Engineer: The target is 2-amino-4-hydroxy-6-hydroxymethyldihydropteridine pyrophosphokinase from Prevotella: MVMHQVILSLGANYQAEKNLPEAQKSLGQILFSPHYTDAIWTEPIASKRTDLYLNQLVKAQTELDFEALIKAIKEIEIWHGRTPEEREQGIVRIDIDVLEFDGVHHHQRDWERPYVKDLLPQL

The starting minibinder is: NESARDRQRRLYLAILTAGADRAAREGKGESARDEVLERARLYVSPEEVEAFARYLERELEKVRQ

This is the structural model for those sequences.
């Protein structure tokens, strides 16, 4: 069995204190030995809304290859209420992104964000 | 030993089951069931979708109690 090392980011700006734990539970179906950072409130970037984001990182292992992980994350986001209409209005119930997969960075712009820099040392 | 593809299929179906269960608790069980089955077709064969539909119906029956 091949296990991949991953770092994911989680973010929400709507009912975030409910939606982050629920997303963590869903991620438990595909992550092994997850190590979650503290969740911190951050100000939105380029959003129609002024709602704060609750952001968190997780380091874990997964059996899924990169493409399969992306698909699984998409399904999780769908079932936690990610709709095009809400996204257009700036409502984010949950966003989950792959920041690192087996040592390879993804979403490189996110690596420069203050919350990522602040939380990475906790992993 | 289970192949990597079979493990992926099982995980996708588990995620879809959890999605249907969440929607049922929000009073949207019928529309969610149909949507979940449609999405299952992306990952598994028609025979597997039919088996999954029977499994899903049993799981959703538990929520209605």
């Amino acid at each position: 069995m091949v296990m991949h090392q991953v770092i994911l980011s989680l973010g929400a700006n709507y009912q975030a204190e409910k939606n982050l734990p629920e997303a963590q539970k869903s991620l438990g179906q595909i992550l092994f030995s997850p190590h979650y950072t503290d969740a911190i409130w951050t100000e939105p970037i380029a959003s129609k809304r002024t709602d704060l984001y609750l952001n968190q990182l997780v380091k874990a292992q997964t059996e899924l290859d990169f493409e399969a992980l992306i698909k699984a994350i998409k399904e999780i986001e769908i079932w936690h209420g990610r709709t095009p209409e809400e996204r257009e209005q700036g409502i984010v119930r949950i966003d989950i992104d792959v920041l690192e997969f087996d040592g390879v960075h993804h979403h490189q712009r996110d690596w420069e964000r203050p919350y990522v820099k602040d939380l990475l040392p906790q992993l | 030993n289970e192949s990597a593809r079979d493990r992926q299929r099982r995980l996708y179906l588990a995620i879809l089951t959890a999605g249907a269960d969440r929607a049922a608790r929000e009073g949207k069980g019928e529309s969610a069931r149909d949507e979940v089955l449609e999405r299952a077709r992306l990952y598994v064969s028609p025979e597997e979708v039919e088996a999954f539909a029977r499994y899903l119906e049993r799981e959703l029956e538990k929520v209605r109690q």

Analyst: All structures and outcomes here are computed predictions, with no experimental confirmation.

Engineer: The first round changes the binder with Arg9Gln and Ala18Glu. What happens?

Analyst: Arg9 has no steady target contact, and Ala18 only grazes target Gln29. The pair is expected to help, so this becomes the parent, the best design so far. Gln9 still has no steady partner, while Glu18 hydrogen-bonds to target Ser26 and Gln29. Reaching those polar groups probably explains the gain, though neither change is tested alone.

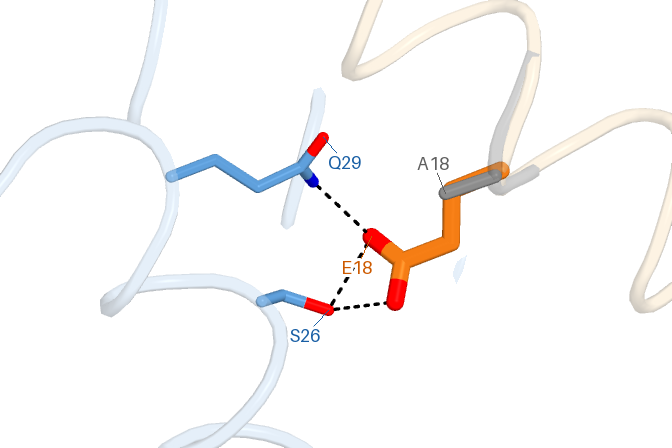
Ala18Glu beside target Ser26 and Gln29, with the old side chain gray, the new one orange and target residues blue. Throughout, dashed lines are the polar contacts of just the one model drawn; the description keeps to bonds found in a majority of the models.

Engineer: Binder Leu11 rests against target Leu64. What about Leu11Ala?

Analyst: That is predicted to be helpful and carries forward. Ala11 only brushes target Ile30 and Leu64, and binder Glu18 loses its hydrogen bond to target Gln29, so the contacts don't explain the gain.

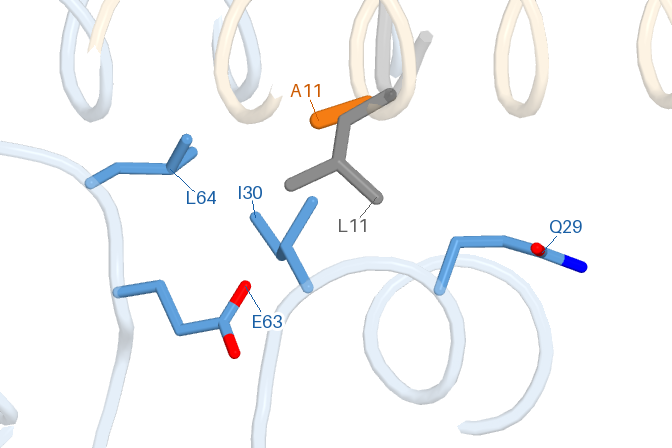
Leu11Ala near target Gln29, Ile30, Glu63 and Leu64.

Engineer: And Gln8Thr?

Analyst: Gln8 lies against target Leu64 and Ala68 and hydrogen-bonds to Asp65. The change is predicted to be harmless but no better, so the parent stays. Thr8 keeps only the Leu64 contact, suggesting the others are dispensable.

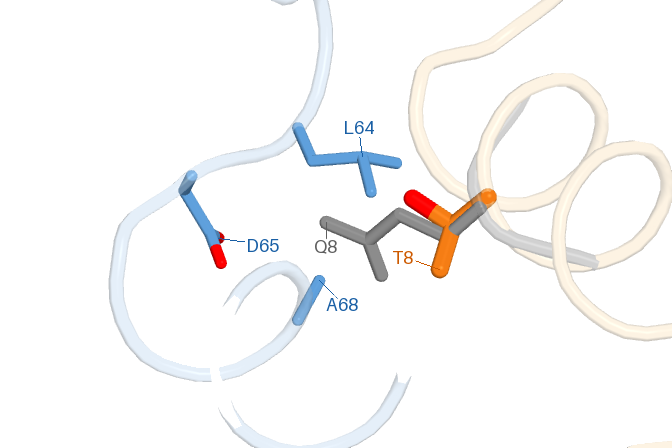
Gln8Thr beside target Leu64, Asp65 and Ala68.

Engineer: How do Glu18Leu, Arg39His and Tyr43Lys fare together?

Analyst: Glu18 hydrogen-bonds to target Ser26. On the binder's second helix, Arg39 forms a salt bridge with target Glu75 and touches Trp79, while Tyr43 hydrogen-bonds to that same glutamate. The combination is expected to hurt badly and is dropped. The binder has no reliable placement, so new contacts can't be read. Disrupting several polar pairings at once is a plausible cause.

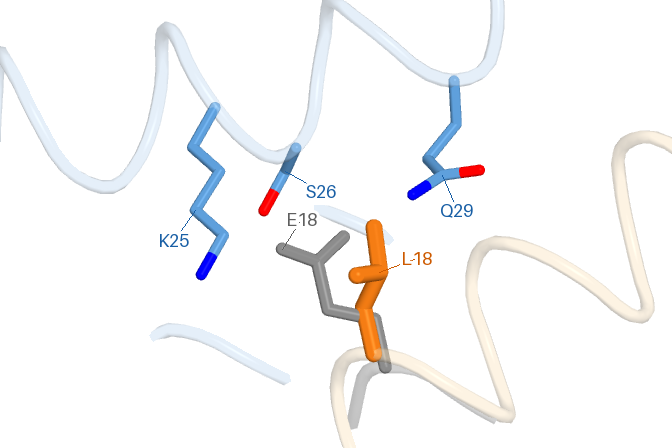
Glu18Leu laid onto the parent's pose, near target Lys25, Ser26 and Gln29.

Engineer: Binder Gly19 scarcely reaches target Trp79. What does Gly19Ala do?

Analyst: It is expected to help, and it joins the parent. The added methyl sits against Trp79, and alanine also favors a helix more than glycine does, so both effects may contribute. Elsewhere, binder Ala14 and Leu16 gain contact with target Gln29 and Glu75 respectively, while binder Arg22 stops leaning on target His80.

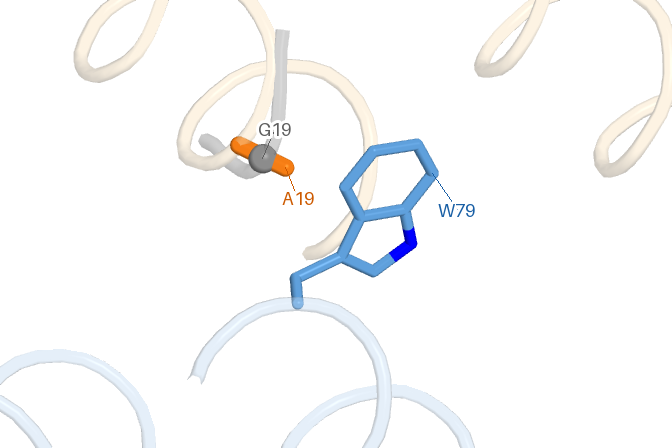
Gly19Ala beside target Trp79.

Engineer: What about Ala11Tyr, Leu16Tyr and Tyr43Phe?

Analyst: In this parent, Ala11 meets target Leu64, Leu16 lies against target Glu75 and Trp79, and Tyr43 hydrogen-bonds to Glu75. The set is predicted to be very harmful, leaving the parent in place. No dependable pose emerges. The new tyrosines may crowd the interface, and phenylalanine lacks the hydroxyl that bonds to Glu75, but the effects can't be separated.

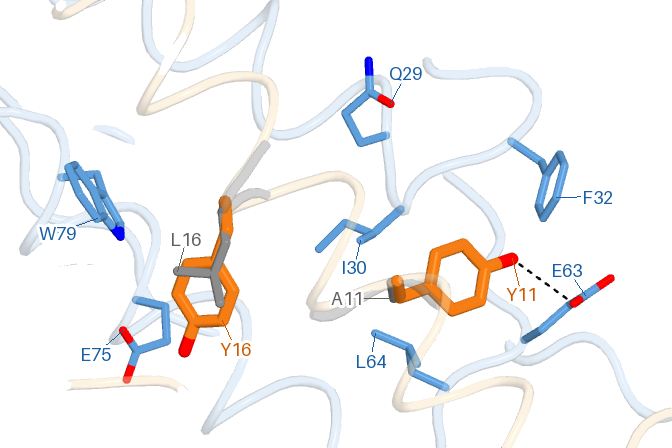
Ala11Tyr and Leu16Tyr, with target residues including Leu64, Glu75 and Trp79.

Engineer: This round combines Gln8Arg, Arg22Leu and Tyr43Gln. What is the prediction?

Analyst: Each old residue hydrogen-bonds to the target: Gln8 to Asp65, Arg22 to Ser26 and His80, and Tyr43 to Glu75. Replacing them is expected to hurt greatly, so none is kept. The binder's placement becomes uncertain. Leucine cannot reproduce arginine's hydrogen bonds and glutamine lacks tyrosine's reach, which may matter, though no single change can be blamed.

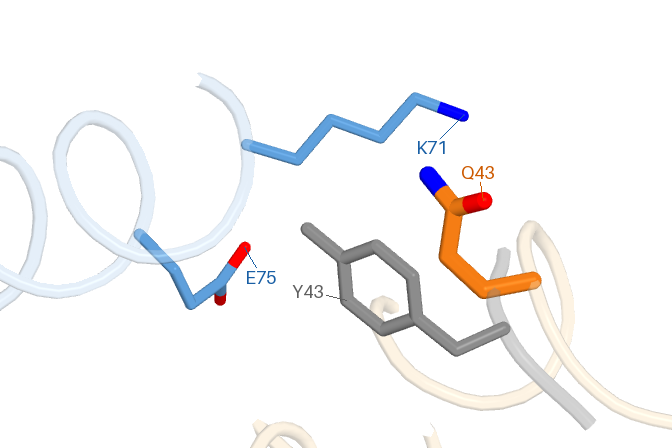
Tyr43Gln laid onto the parent's pose, beside target Lys71 and Glu75.

Engineer: Binder Glu35 touches target Trp79. Does Glu35Ile matter?

Analyst: It is predicted to be neutral and isn't adopted. Ile35 also touches Trp79, and binder Ile15 picks up target Ile30. The contact at position 35 apparently doesn't need a charge.

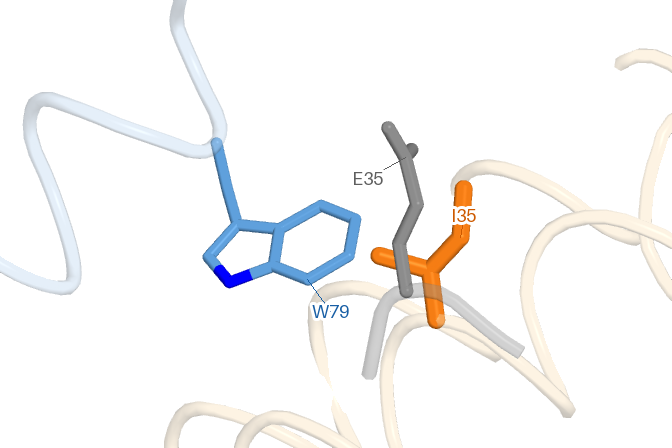
Glu35Ile beside target Trp79.

Engineer: Binder Gln8 still contacts target Leu64, Asp65 and Ala68. How about Gln8Trp?

Analyst: Tryptophan is expected to hurt severely, so glutamine stays. Trp8 retains only Ala68, binder Tyr12 loses its contact with that residue, and binder Glu2 ends up near the similarly charged target Glu63. Since threonine also sheds contacts without harm, the ring's bulk is the likelier problem.

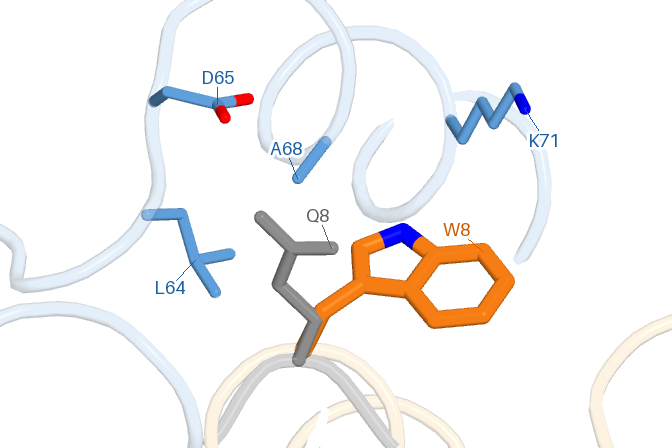
Gln8Trp near target Leu64, Asp65, Ala68 and Lys71.

Engineer: What comes of Ala4Arg, Tyr12Ile and Leu16Phe?

Analyst: Ala4 has no steady partner, Tyr12 covers target Ala68, Lys71 and Ala72, and Leu16 meets target Glu75 and Trp79. Together the changes are predicted to be helpful, giving a new parent. Arg4 forms a salt bridge with target Asp65, Ile12 touches just Ala72, and Phe16 keeps leucine's partners. Binder Ile15 gains target Ile30, while binder Gln8 lets go of Leu64 and Asp65. The charge pair and an aromatic ring beside Trp79 could both contribute, but credit belongs to the set.

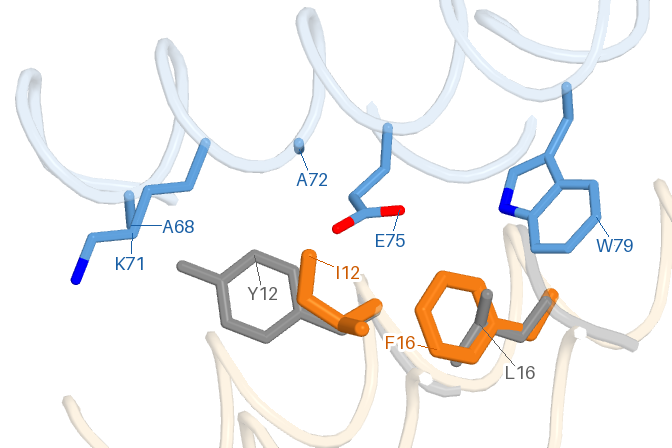
Tyr12Ile and Leu16Phe beside target Ala68, Lys71, Ala72, Glu75 and Trp79.

Engineer: Binder Gln8 now touches only target Ala68. What does Gln8Thr do in this setting?

Analyst: It is expected neither to help nor to hurt, and the parent stands. Thr8 preserves that contact, so a shorter side chain seems sufficient.

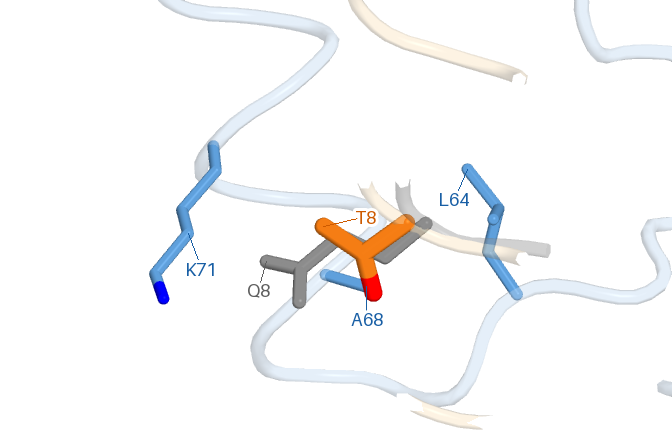
Gln8Thr near target Leu64, Ala68 and Lys71.

Engineer: And Ser3Thr together with Gln8Thr?

Analyst: Ser3 lacks a steady target contact, and Gln8 rests on target Ala68. The pair is predicted to be harmless, without a gain, and isn't kept. Thr3 finds no partner and Thr8 still meets Ala68, which fits the unchanged outcome.

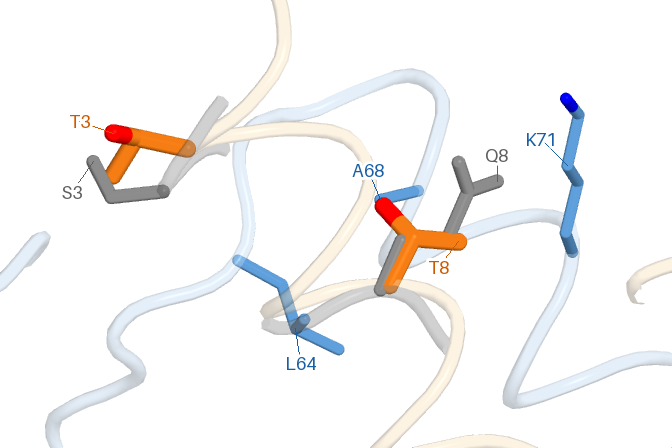
Gln8Thr and Ser3Thr, with target Leu64, Ala68 and Lys71.

Engineer: What about Arg10Glu with Phe16Glu?

Analyst: Arg10 forms a salt bridge with target Glu63, and Phe16 lies against target Glu75 and Trp79. This round is predicted to be very harmful and is discarded. There is no trustworthy pose to inspect. Each change would put a negative charge near a target glutamate, and one also removes a hydrophobic ring, so repulsion and lost packing are likely causes.

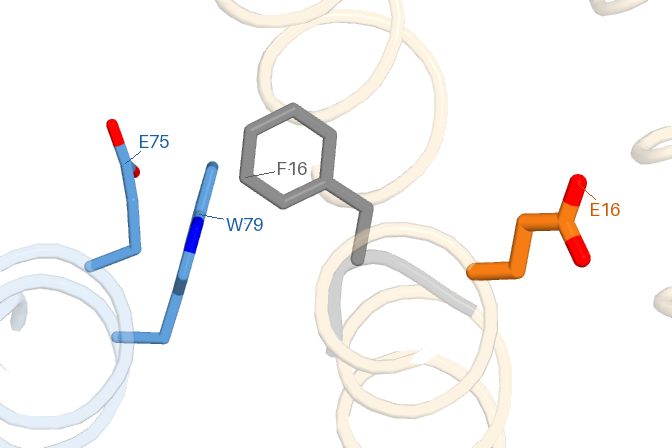
Phe16Glu laid onto the parent's pose, beside target Glu75 and Trp79.

Engineer: Binder Ala19 and Val36 both contact target Trp79. How do Ala19Gly and Val36Ile fare?

Analyst: They are expected to hurt a great deal, and the parent is retained. Ile36 still touches Trp79, but Gly19 has no steady contact, and binder Arg22 loses its hydrogen bond to the Trp79 backbone. Losing the methyl is a reasonable suspect given the earlier Gly19Ala result, although the larger isoleucine may contribute.

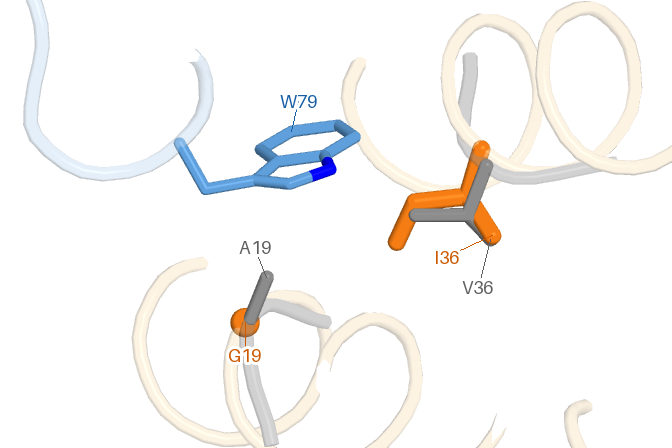
Val36Ile and Ala19Gly around target Trp79.

Engineer: What does Arg22Lys do?

Analyst: Binder Arg22 hydrogen-bonds to target Ser26 and the Trp79 backbone, and leans on His80. Lysine is predicted to be harmful, so arginine remains. Lys22 trades those contacts for a salt bridge with target Glu22. Charge alone seems insufficient here, probably because arginine's broad guanidinium group can span partners that lysine's amine cannot.

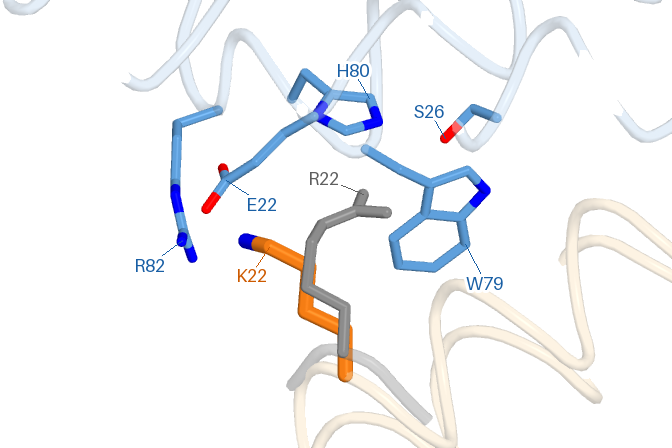
Arg22Lys among target Glu22, Ser26, Trp79, His80 and Arg82.

Engineer: Binder Ile15 sits among target Ile30, Ala72, Glu75 and Ile76. What about Ile15Gln?

Analyst: This change is expected to hurt badly and is rejected. The binder can no longer be placed with confidence. A polar amide probably cannot substitute for isoleucine in this largely hydrophobic patch.

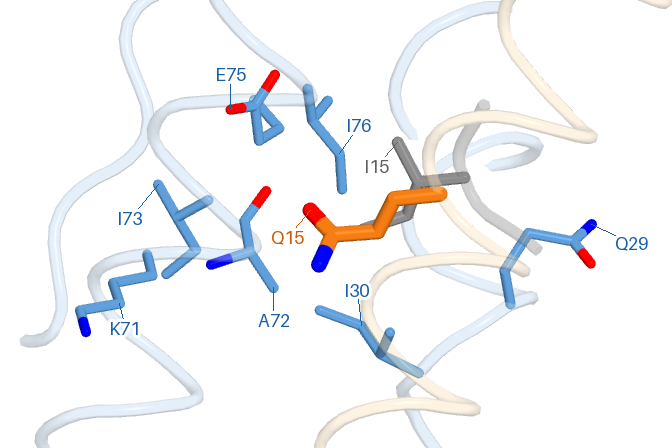
Ile15Gln laid onto the parent's pose, with target residues including Ile30, Ala72, Glu75 and Ile76.

Engineer: Which design comes out best overall?

Analyst: The parent carrying Ala4Arg, Arg9Gln, Leu11Ala, Tyr12Ile, Leu16Phe, Ala18Glu and Gly19Ala. It is predicted to be far better than the start, with a confidently modelled interface. Its sequence is: NESRRDRQQRAILAIFTEAADRAAREGKGESARDEVLERARLYVSPEEVEAFARYLERELEKVRQ

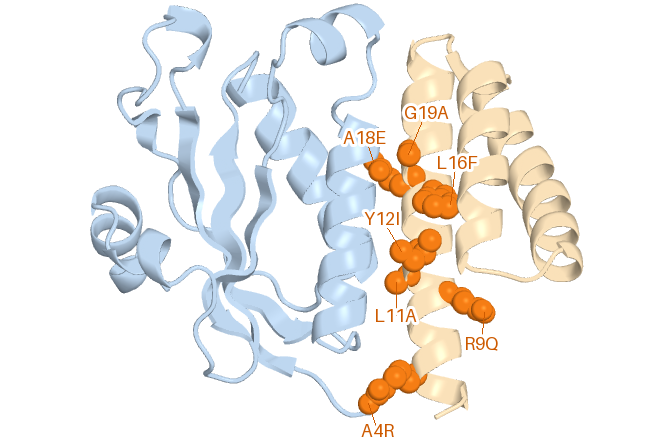
The final complex, with the target pale blue, the binder pale orange and side chains that differ from the start as orange spheres.

Engineer: So what does this target want from a binder?

Analyst: The predictions favor a hydrophobic center on the binder's first helix, with Ile15 against target Ile30, Ala72 and Ile76, and Ala19 against target Trp79. Single changes support both. Binder Ile12 and Phe16 extend that surface, though their support comes from combined changes.

Around the center, they favor matched polar groups: binder Arg22 spanning target Ser26 and the Trp79 backbone, and binder Glu18 also bonding to Ser26. The target's acidic Asp65, Glu63 and Glu75 pair with binder Arg4, Arg10 and Arg39 respectively, and binder Tyr43 adds a hydrogen bond to Glu75. Among these, only Arg22 is tested alone.

Binder position 8 tolerates threonine, position 35 tolerates isoleucine, and position 11 does better with alanine than leucine. The predictions argue against tryptophan at 8, glutamine at 15 and lysine at 22 and, less directly, against glycine at 19 or acidic side chains facing target Glu63 and Glu75.